# Mutating a minibinder against ribose 5-phosphate isomerase B

The target is ribose 5-phosphate isomerase B.

Target sequence: MKIIIGNDHGAVNLKKQIIKHLETKGFECENIGVDTEDSVDYPDIAKIACEKYIAGGYDYGILCCGTGIGISISANKVDGIRCALPQDSFASHATRAHNNPNFIAFGGRIEYKDKIEDMLDSFFDTEFEGGRHQIRVDKIMAIEK

Starting binder: FRDKLTPQEREMFERVAALRREGSEQSNEIARSLAATLRRLLERRAGAPGAPTPADEEEMDRELR

Computed backbone of the complex, before any changes:
């Protein structure tokens, strides 16, 4: 499984923690974010990651900024992207099961009640349920123009 | 041509086909929207190595009818 990962300066440490965990699960990670705290614009990071994902070769994307909010908004402006912003392990499971996102976002300055490793496991260890949830995903995608 | 599609493009193609087989007015409306997005995704990489050719796109259109 190959994952594209991007971050702005507000989430350098979170991104490193995520990559370390995913590699222990045997995932291949491509880091297109920043490794220093020099300021960068998160919409530029989101655009690069999402466009590489759409061109092919990745199974999922992960995007991090200070709160995750701005980078998730930016990702969802790119055709074909469904970027979730889960709040905890329950939300991570639910979005995988029901929304079938191809991207997930996290905040490097957010104090999550669950460990980020547990949130990642809740997401990747869950399967999309399909059925009526597929129709809702179809409707989400139909909003794009 | 399926092996030339990205996973996202293939998923979307399969959704368009399934919605057209269902055939309701709502399903066909959704299918038209998804087909438009699929065309935009394909256009972004048209002519790139490994991308569907115009002949592939004709076959895709035939299958989606």
């Amino acid at each position: 499984m190959k994952i594209i990962i991007g971050n702005d300066h507000g989430a350098v440490n979170l991104k490193k923690q995520i990559i370390k965990h995913l590699e222990t699960k045997g995932f291949e990670c491509e880091n297109i974010g920043v490794d220093t705290e020099d300021s960068v614009d998160y919409p530029d990071i989101a655009k690069i990651a999402c466009e590489k994902y759409i061109a092919g070769g990745y199974d999922y994307g992960i995007l991090c900024c200070g709160t995750g909010i701005g980078i998730s908004i930016s990702a969802n402006k790119v055709d074909g992207i469904r970027c979730a912003l889960p709040q905890d392990s329950f939300a991570s499971h639910a979005t995988r099961a029901h929304n079938n996102p191809n991207f997930i976002a996290f905040g490097g300055r957010i104090e999550y009640k669950d460990k980020i490793e547990d949130m990642l496991d809740s997401f990747f260890d869950t399967e999309f349920e399909g059925g009526r949830h597929q129709i809702r995903v179809d409707k989400i995608m139909a909003i794009e123009k | 041509f399926r092996d030339k599609l990205t996973p996202q493009e293939r998923e979307m193609f399969e959704r368009v086909a399934a919605l057209r087989r269902e055939g309701s007015e709502q399903s066909n409306e959704i299918a038209r929207s998804l087909a438009a997005t699929l065309r935009r995704l394909l256009e972004r990489r048209a002519g790139a190595p490994g991308a569907p050719t115009p002949a592939d796109e004709e076959e895709m259109d035939r299958e989606l009818r």

All structures and mutation effects described here come from computational prediction, not measurement.

## L34M

Binder L34, in helix 2, rests against target D138, M141 and A142. What happens when it becomes methionine?

The design scores about level with its parent, the starting binder. M34 still meets target D138 and M141, while binder I30 takes over the contact with A142. One hydrophobic side chain apparently substitutes for the other. Only an improvement replaces the parent, so the mutation is set aside.

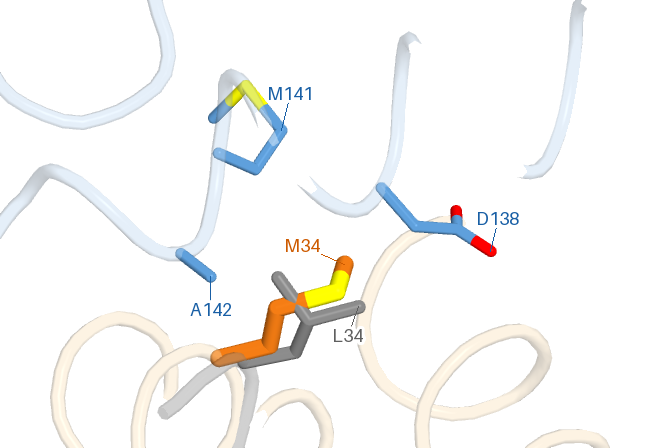
L34M beside target D138, M141 and A142, with the old side chain gray, the new one orange and target residues blue. Only one of the repeated predictions is pictured each time, with dashes for its possible hydrogen bonds; only those that persist from model to model count as bonds in the text.

## E11D/R15I/R44M

Binder E11, R15 and R44 form salt bridges with target R82, D138 and E51, respectively, and R15 also touches target Q134. How does the design fare with a shorter acid and two hydrophobic replacements?

It scores far below the parent, which stays. The binder has no reliable placement on the target. Disturbing these charge pairs is a plausible cause, but no single mutation can be blamed.

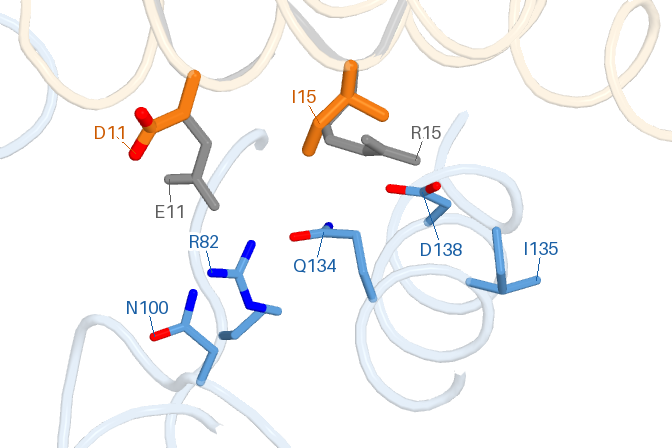
R15I and E11D, overlaid on the parent's pose, near target R82, Q134 and D138.

## I30F/T37I/R44A

Binder I30 lies against target D138 and K139, T37 grazes target D79, G80, M141 and E144, and R44 pairs with target E51. What comes of enlarging the first two and trimming the third?

The combination is predicted to be harmful and is dropped. The modelled arrangement is too uncertain for its contacts to explain why.

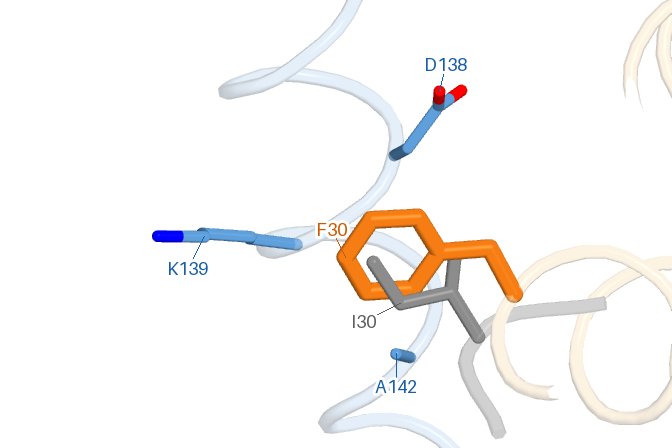
I30F with target D138, K139 and A142.

## Q8V

Binder Q8, in helix 1, hydrogen-bonds to target N102 and the backbone of target G80. What does a small, nonpolar valine do here?

This design scores above the parent and takes its place. V8 settles against target Y53 and G80. Hydrogen bonds at an interface must compete with water, so nonpolar contact with the tyrosine may be worth more than the bonds given up.

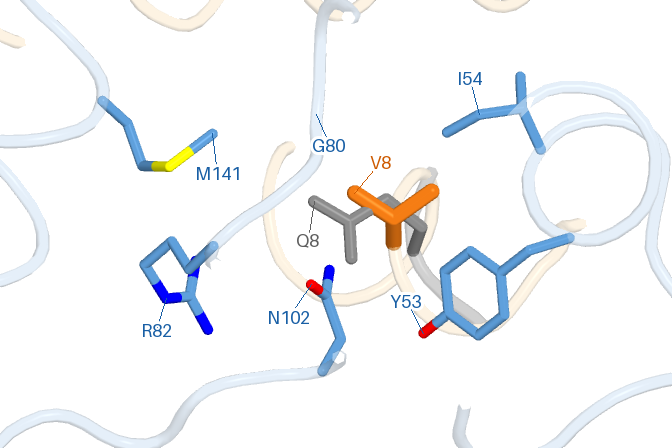
Q8V among target Y53, I54, G80 and N102.

## L41K

In helix 2, binder L41 contacts target I54 and D79. How does a positively charged lysine fare beside that aspartate?

The mutation is predicted to be very harmful and is not kept. K41 does form salt bridges with target D79 and E144, but other contacts shift. Binder T37 gains target E144 and binder P7 replaces T6 against target G56, while binder M12 and S33 lose target M141 and A142. The new charge pairs probably fail to repay the lost nonpolar packing.

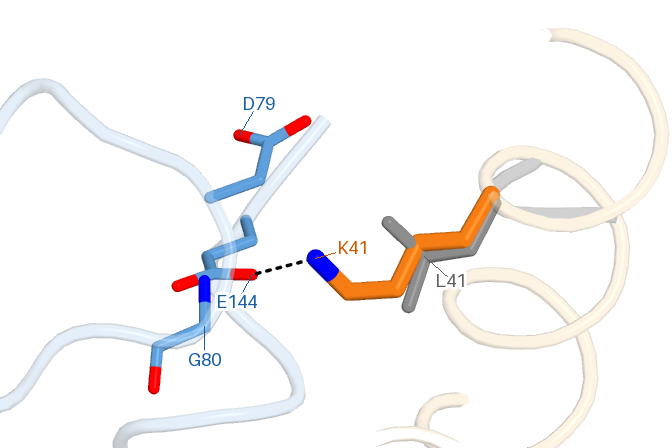
L41K near target D79, G80 and E144, with the parent overlaid on the new pose.

## R15F

Binder R15, in helix 1, lies along target Q134 and D138 and forms a salt bridge with the latter. What if an aromatic ring takes its place?

The design falls far below the parent, and no dependable complex is predicted. A likely reason is that phenylalanine offers no hydrogen bonds to these polar neighbours. R15 stays.

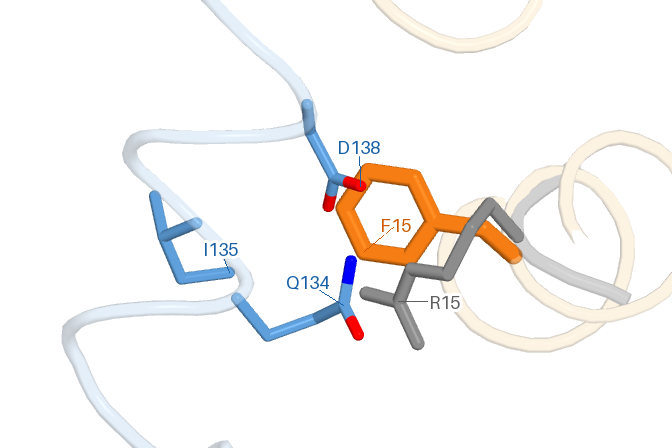
R15F, superimposed on the parent's pose, with target Q134, I135 and D138.

## R15E

Binder R15 presents a positive charge to target Q134 and D138. What is the effect of reversing it?

Glutamate is predicted to be strongly harmful, so the parent is unchanged. The binder's position becomes uncertain, plausibly because the new carboxylate repels target D138.

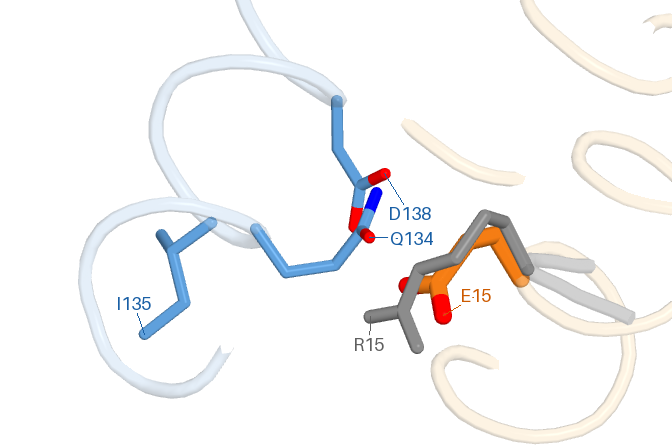
R15E with target Q134, I135 and D138.

## R15T

Threonine is short, neutral and polar. How does it compare with binder R15 opposite target Q134 and D138?

It scores far below the parent and is discarded. With no trustworthy pose, contacts cannot explain the loss. Threonine branches close to the backbone, which may strain the helix or leave its hydroxyl poorly aimed.

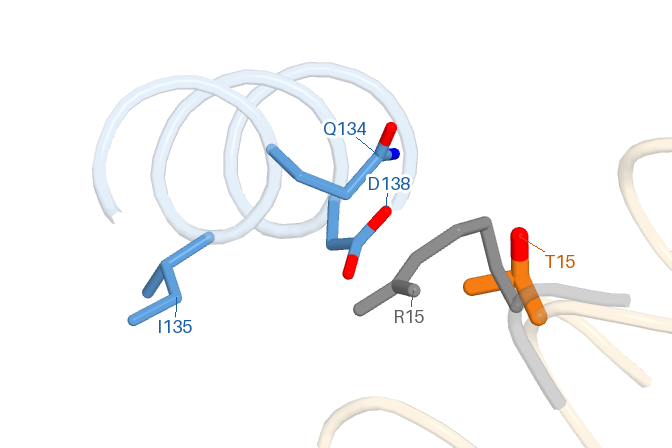
R15T with target Q134, I135 and D138.

## L34R/T37Y/R44Q

Binder L34 sits against target D138, M141 and A142. In this parent, T37 only brushes target G80, M141 and E144, as R44 does target E51 and I54. What follows when they become arginine, tyrosine and glutamine?

Together the mutations are predicted to be very harmful, and none is kept. The binder finds no convincing placement. A charge against target M141 or crowding by the tyrosine could be responsible, but their effects cannot be separated.

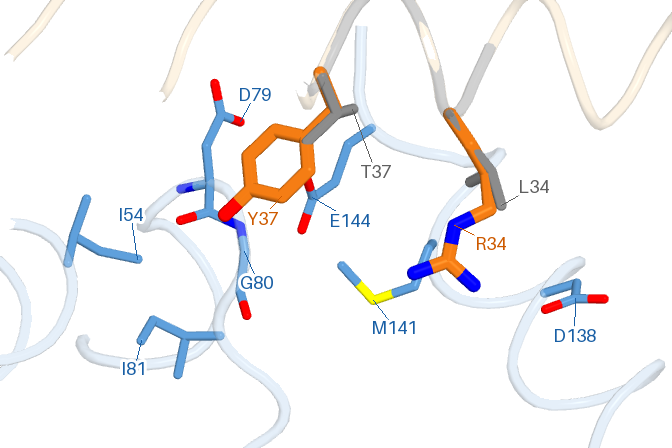
L34R and T37Y, overlaid on the parent's pose, near target D79, D138, M141 and E144.

## R40Q

Binder R40, in helix 2, forms a salt bridge with D79 and leans on K145, both in target loops. What changes with a neutral glutamine?

The design scores below the parent, so R40 remains. Q40 hydrogen-bonds to both partners, but binder M12, L34 and L41 lose contact with target M141, D138 and D79, respectively. Neutral hydrogen bonds seem to hold the helix less well than the charge pair.

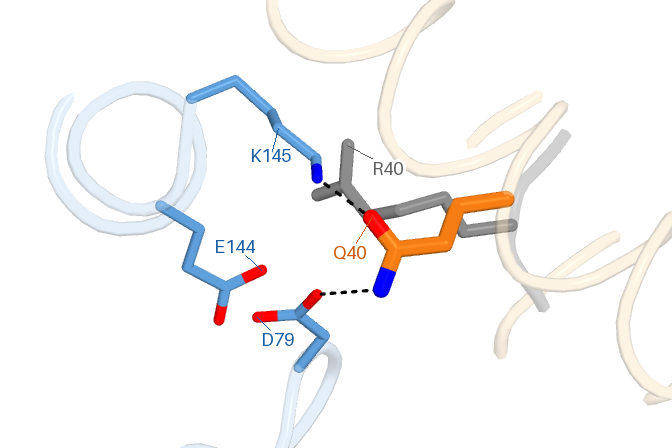
R40Q with target D79, E144 and K145.

## R15S

Binder R15 reaches target Q134 and D138 with a long, charged side chain. What happens when it shrinks to serine?

The mutation is predicted to be harmless, though it brings no clear gain and the parent stays. S15 hydrogen-bonds to both residues. Target A142 also gains a contact from binder I30 and a hydrogen bond to its backbone from binder S33. The salt bridge thus appears replaceable by suitable polar contacts, which serine may manage because it lacks threonine's methyl branch.

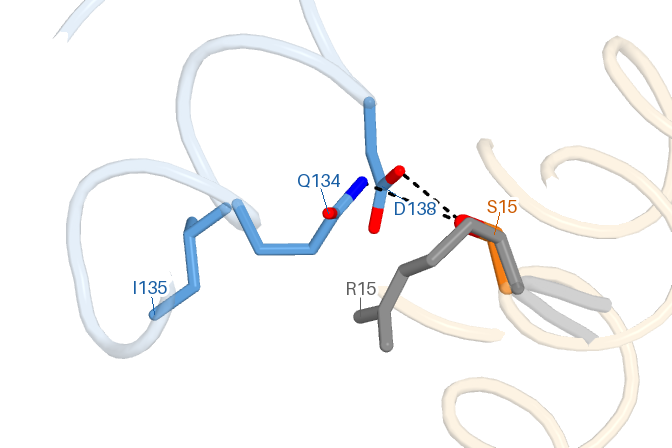
R15S with target Q134, I135 and D138.

## S33M

Binder S33, in helix 2, sits against target A142. How does a longer, hydrophobic side chain fare there?

Methionine scores below the parent's serine and is left out. M33 still touches A142, but binder V8 loses target G80, and binder R15 and L34 no longer pack against target D138. The extra bulk may nudge the binder away from the surface.

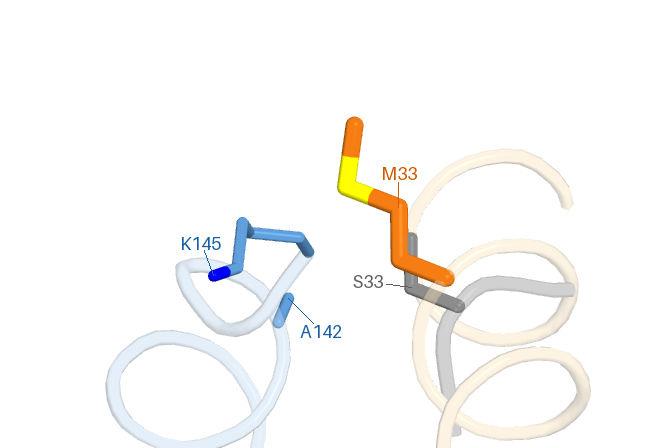
S33M with target A142 and K145.

## R15Y/L19A/R44Y

Binder R15 and L19 both contact target D138, with R15 adding a salt bridge and touching target Q134. Binder R44 just skims target E51 and I54. What do two tyrosines and an alanine do?

The design scores far below the parent and is dropped. Its docking is uncertain. Altering two partners of D138 at once may be the trouble, although no mutation is isolated.

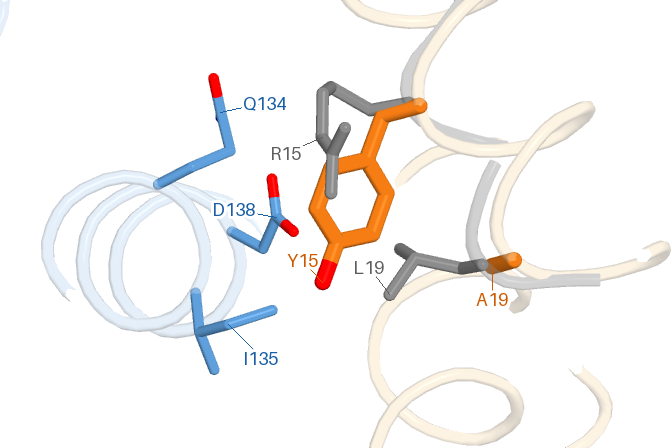
R15Y and L19A, superimposed on the parent's pose, with target Q134, I135 and D138.

## R45M

Binder R45, in helix 2, touches target A55. What happens with an uncharged methionine?

The change is predicted to be harmless but no improvement, and it is not carried forward. M45 makes no lasting target contact. Binder T37 gains target D79, while binder V8 loses target G80, and binder R15 and L34 lose packing against target D138. The same losses accompany S33M, so they alone cannot explain that design's decline.

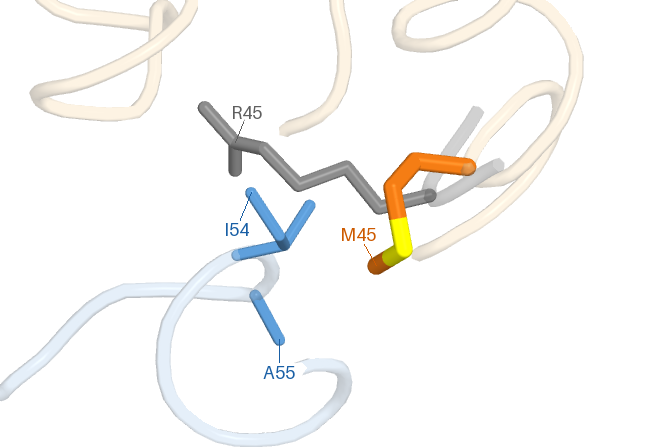
R45M with target I54 and A55.

## L19H

Binder L19, in helix 1, rests against target D138. How does histidine compare?

It is predicted to be helpful, and L19H joins Q8V in the new parent. H19 keeps the packing and adds a hydrogen bond to D138, although binder I30 loses its contact there. A ring that can donate a hydrogen bond probably suits the carboxylate better than leucine's hydrocarbon does.

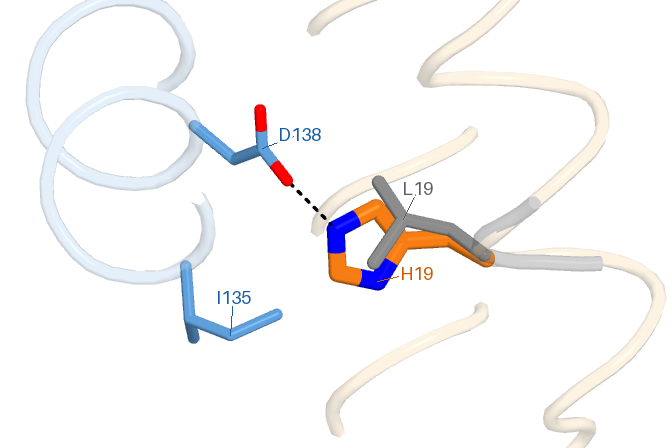
L19H with target I135 and D138.

## M12I/S33A/L34M

Binder M12 touches target M141, S33 touches target A142, and L34 meets both as well as target D138. What do three conservative mutations do together?

The design scores above the parent, and all three are kept. I12 only grazes M141, A33 stays against A142, and M34 contacts D138 and M141. Binder I30 and T37 gain target D138 and D79, while binder T6, V8 and L41 lose target G56, G80 and I54. Alanine may help by being small and favouring a helix. However, L34M alone makes little difference in the starting binder and the other two are untested singly, so the credit belongs to the set.

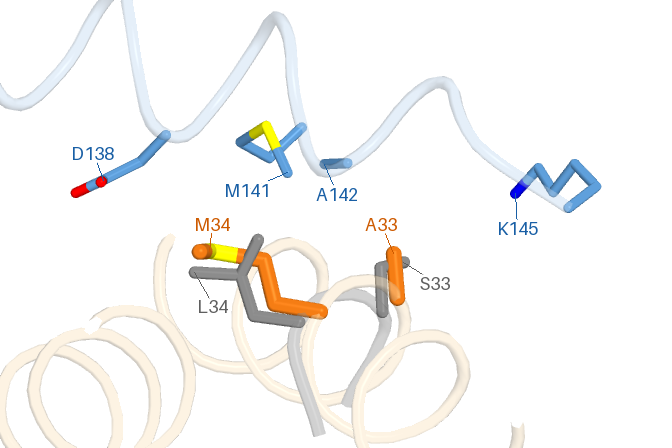
L34M and S33A with target D138, M141, A142 and K145.

## Q8V/M12I/L19H/S33A/L34M

The best design carries these five mutations and scores far above the starting binder, with a confidently predicted interface.

Final sequence: FRDKLTPVEREIFERVAAHRREGSEQSNEIARAMAATLRRLLERRAGAPGAPTPADEEEMDRELR

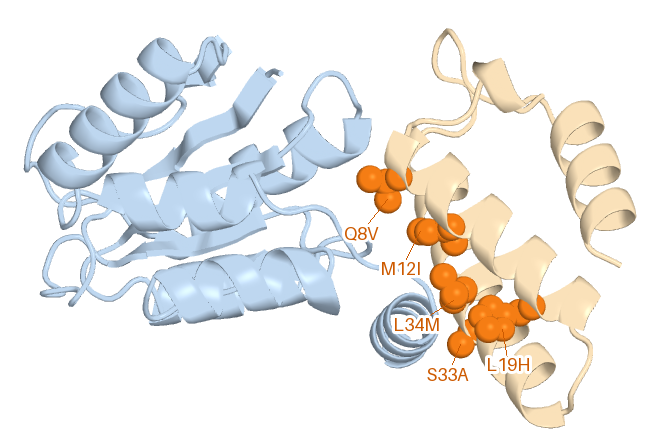
The whole final complex, with the target pale blue, the binder pale orange and side chains that differ from the start as orange spheres.

## What this target wants from a binder

The predictions favor polar partners for the target helix that carries Q134 and D138: arginine at binder position 15, with serine tolerated, and histidine at 19. Along target D138 to A142, they favor hydrophobic packing from binder I30 and a leucine or methionine at 34, with a small residue at 33. At binder position 8, they prefer valine against target Y53 and I54 to a hydrogen-bonding glutamine.

Charge pairs complete the modelled interface. Binder R40 pairs with target D79, binder E11 with target R82 and binder R44 with target E51, though of these only R40 is tested alone. Binder T37 adds a hydrogen bond to target E144.

The predictions argue against phenylalanine, glutamate or threonine at binder position 15, methionine at 33, glutamine at 40 and lysine in place of leucine at 41, even though that lysine makes new salt bridges.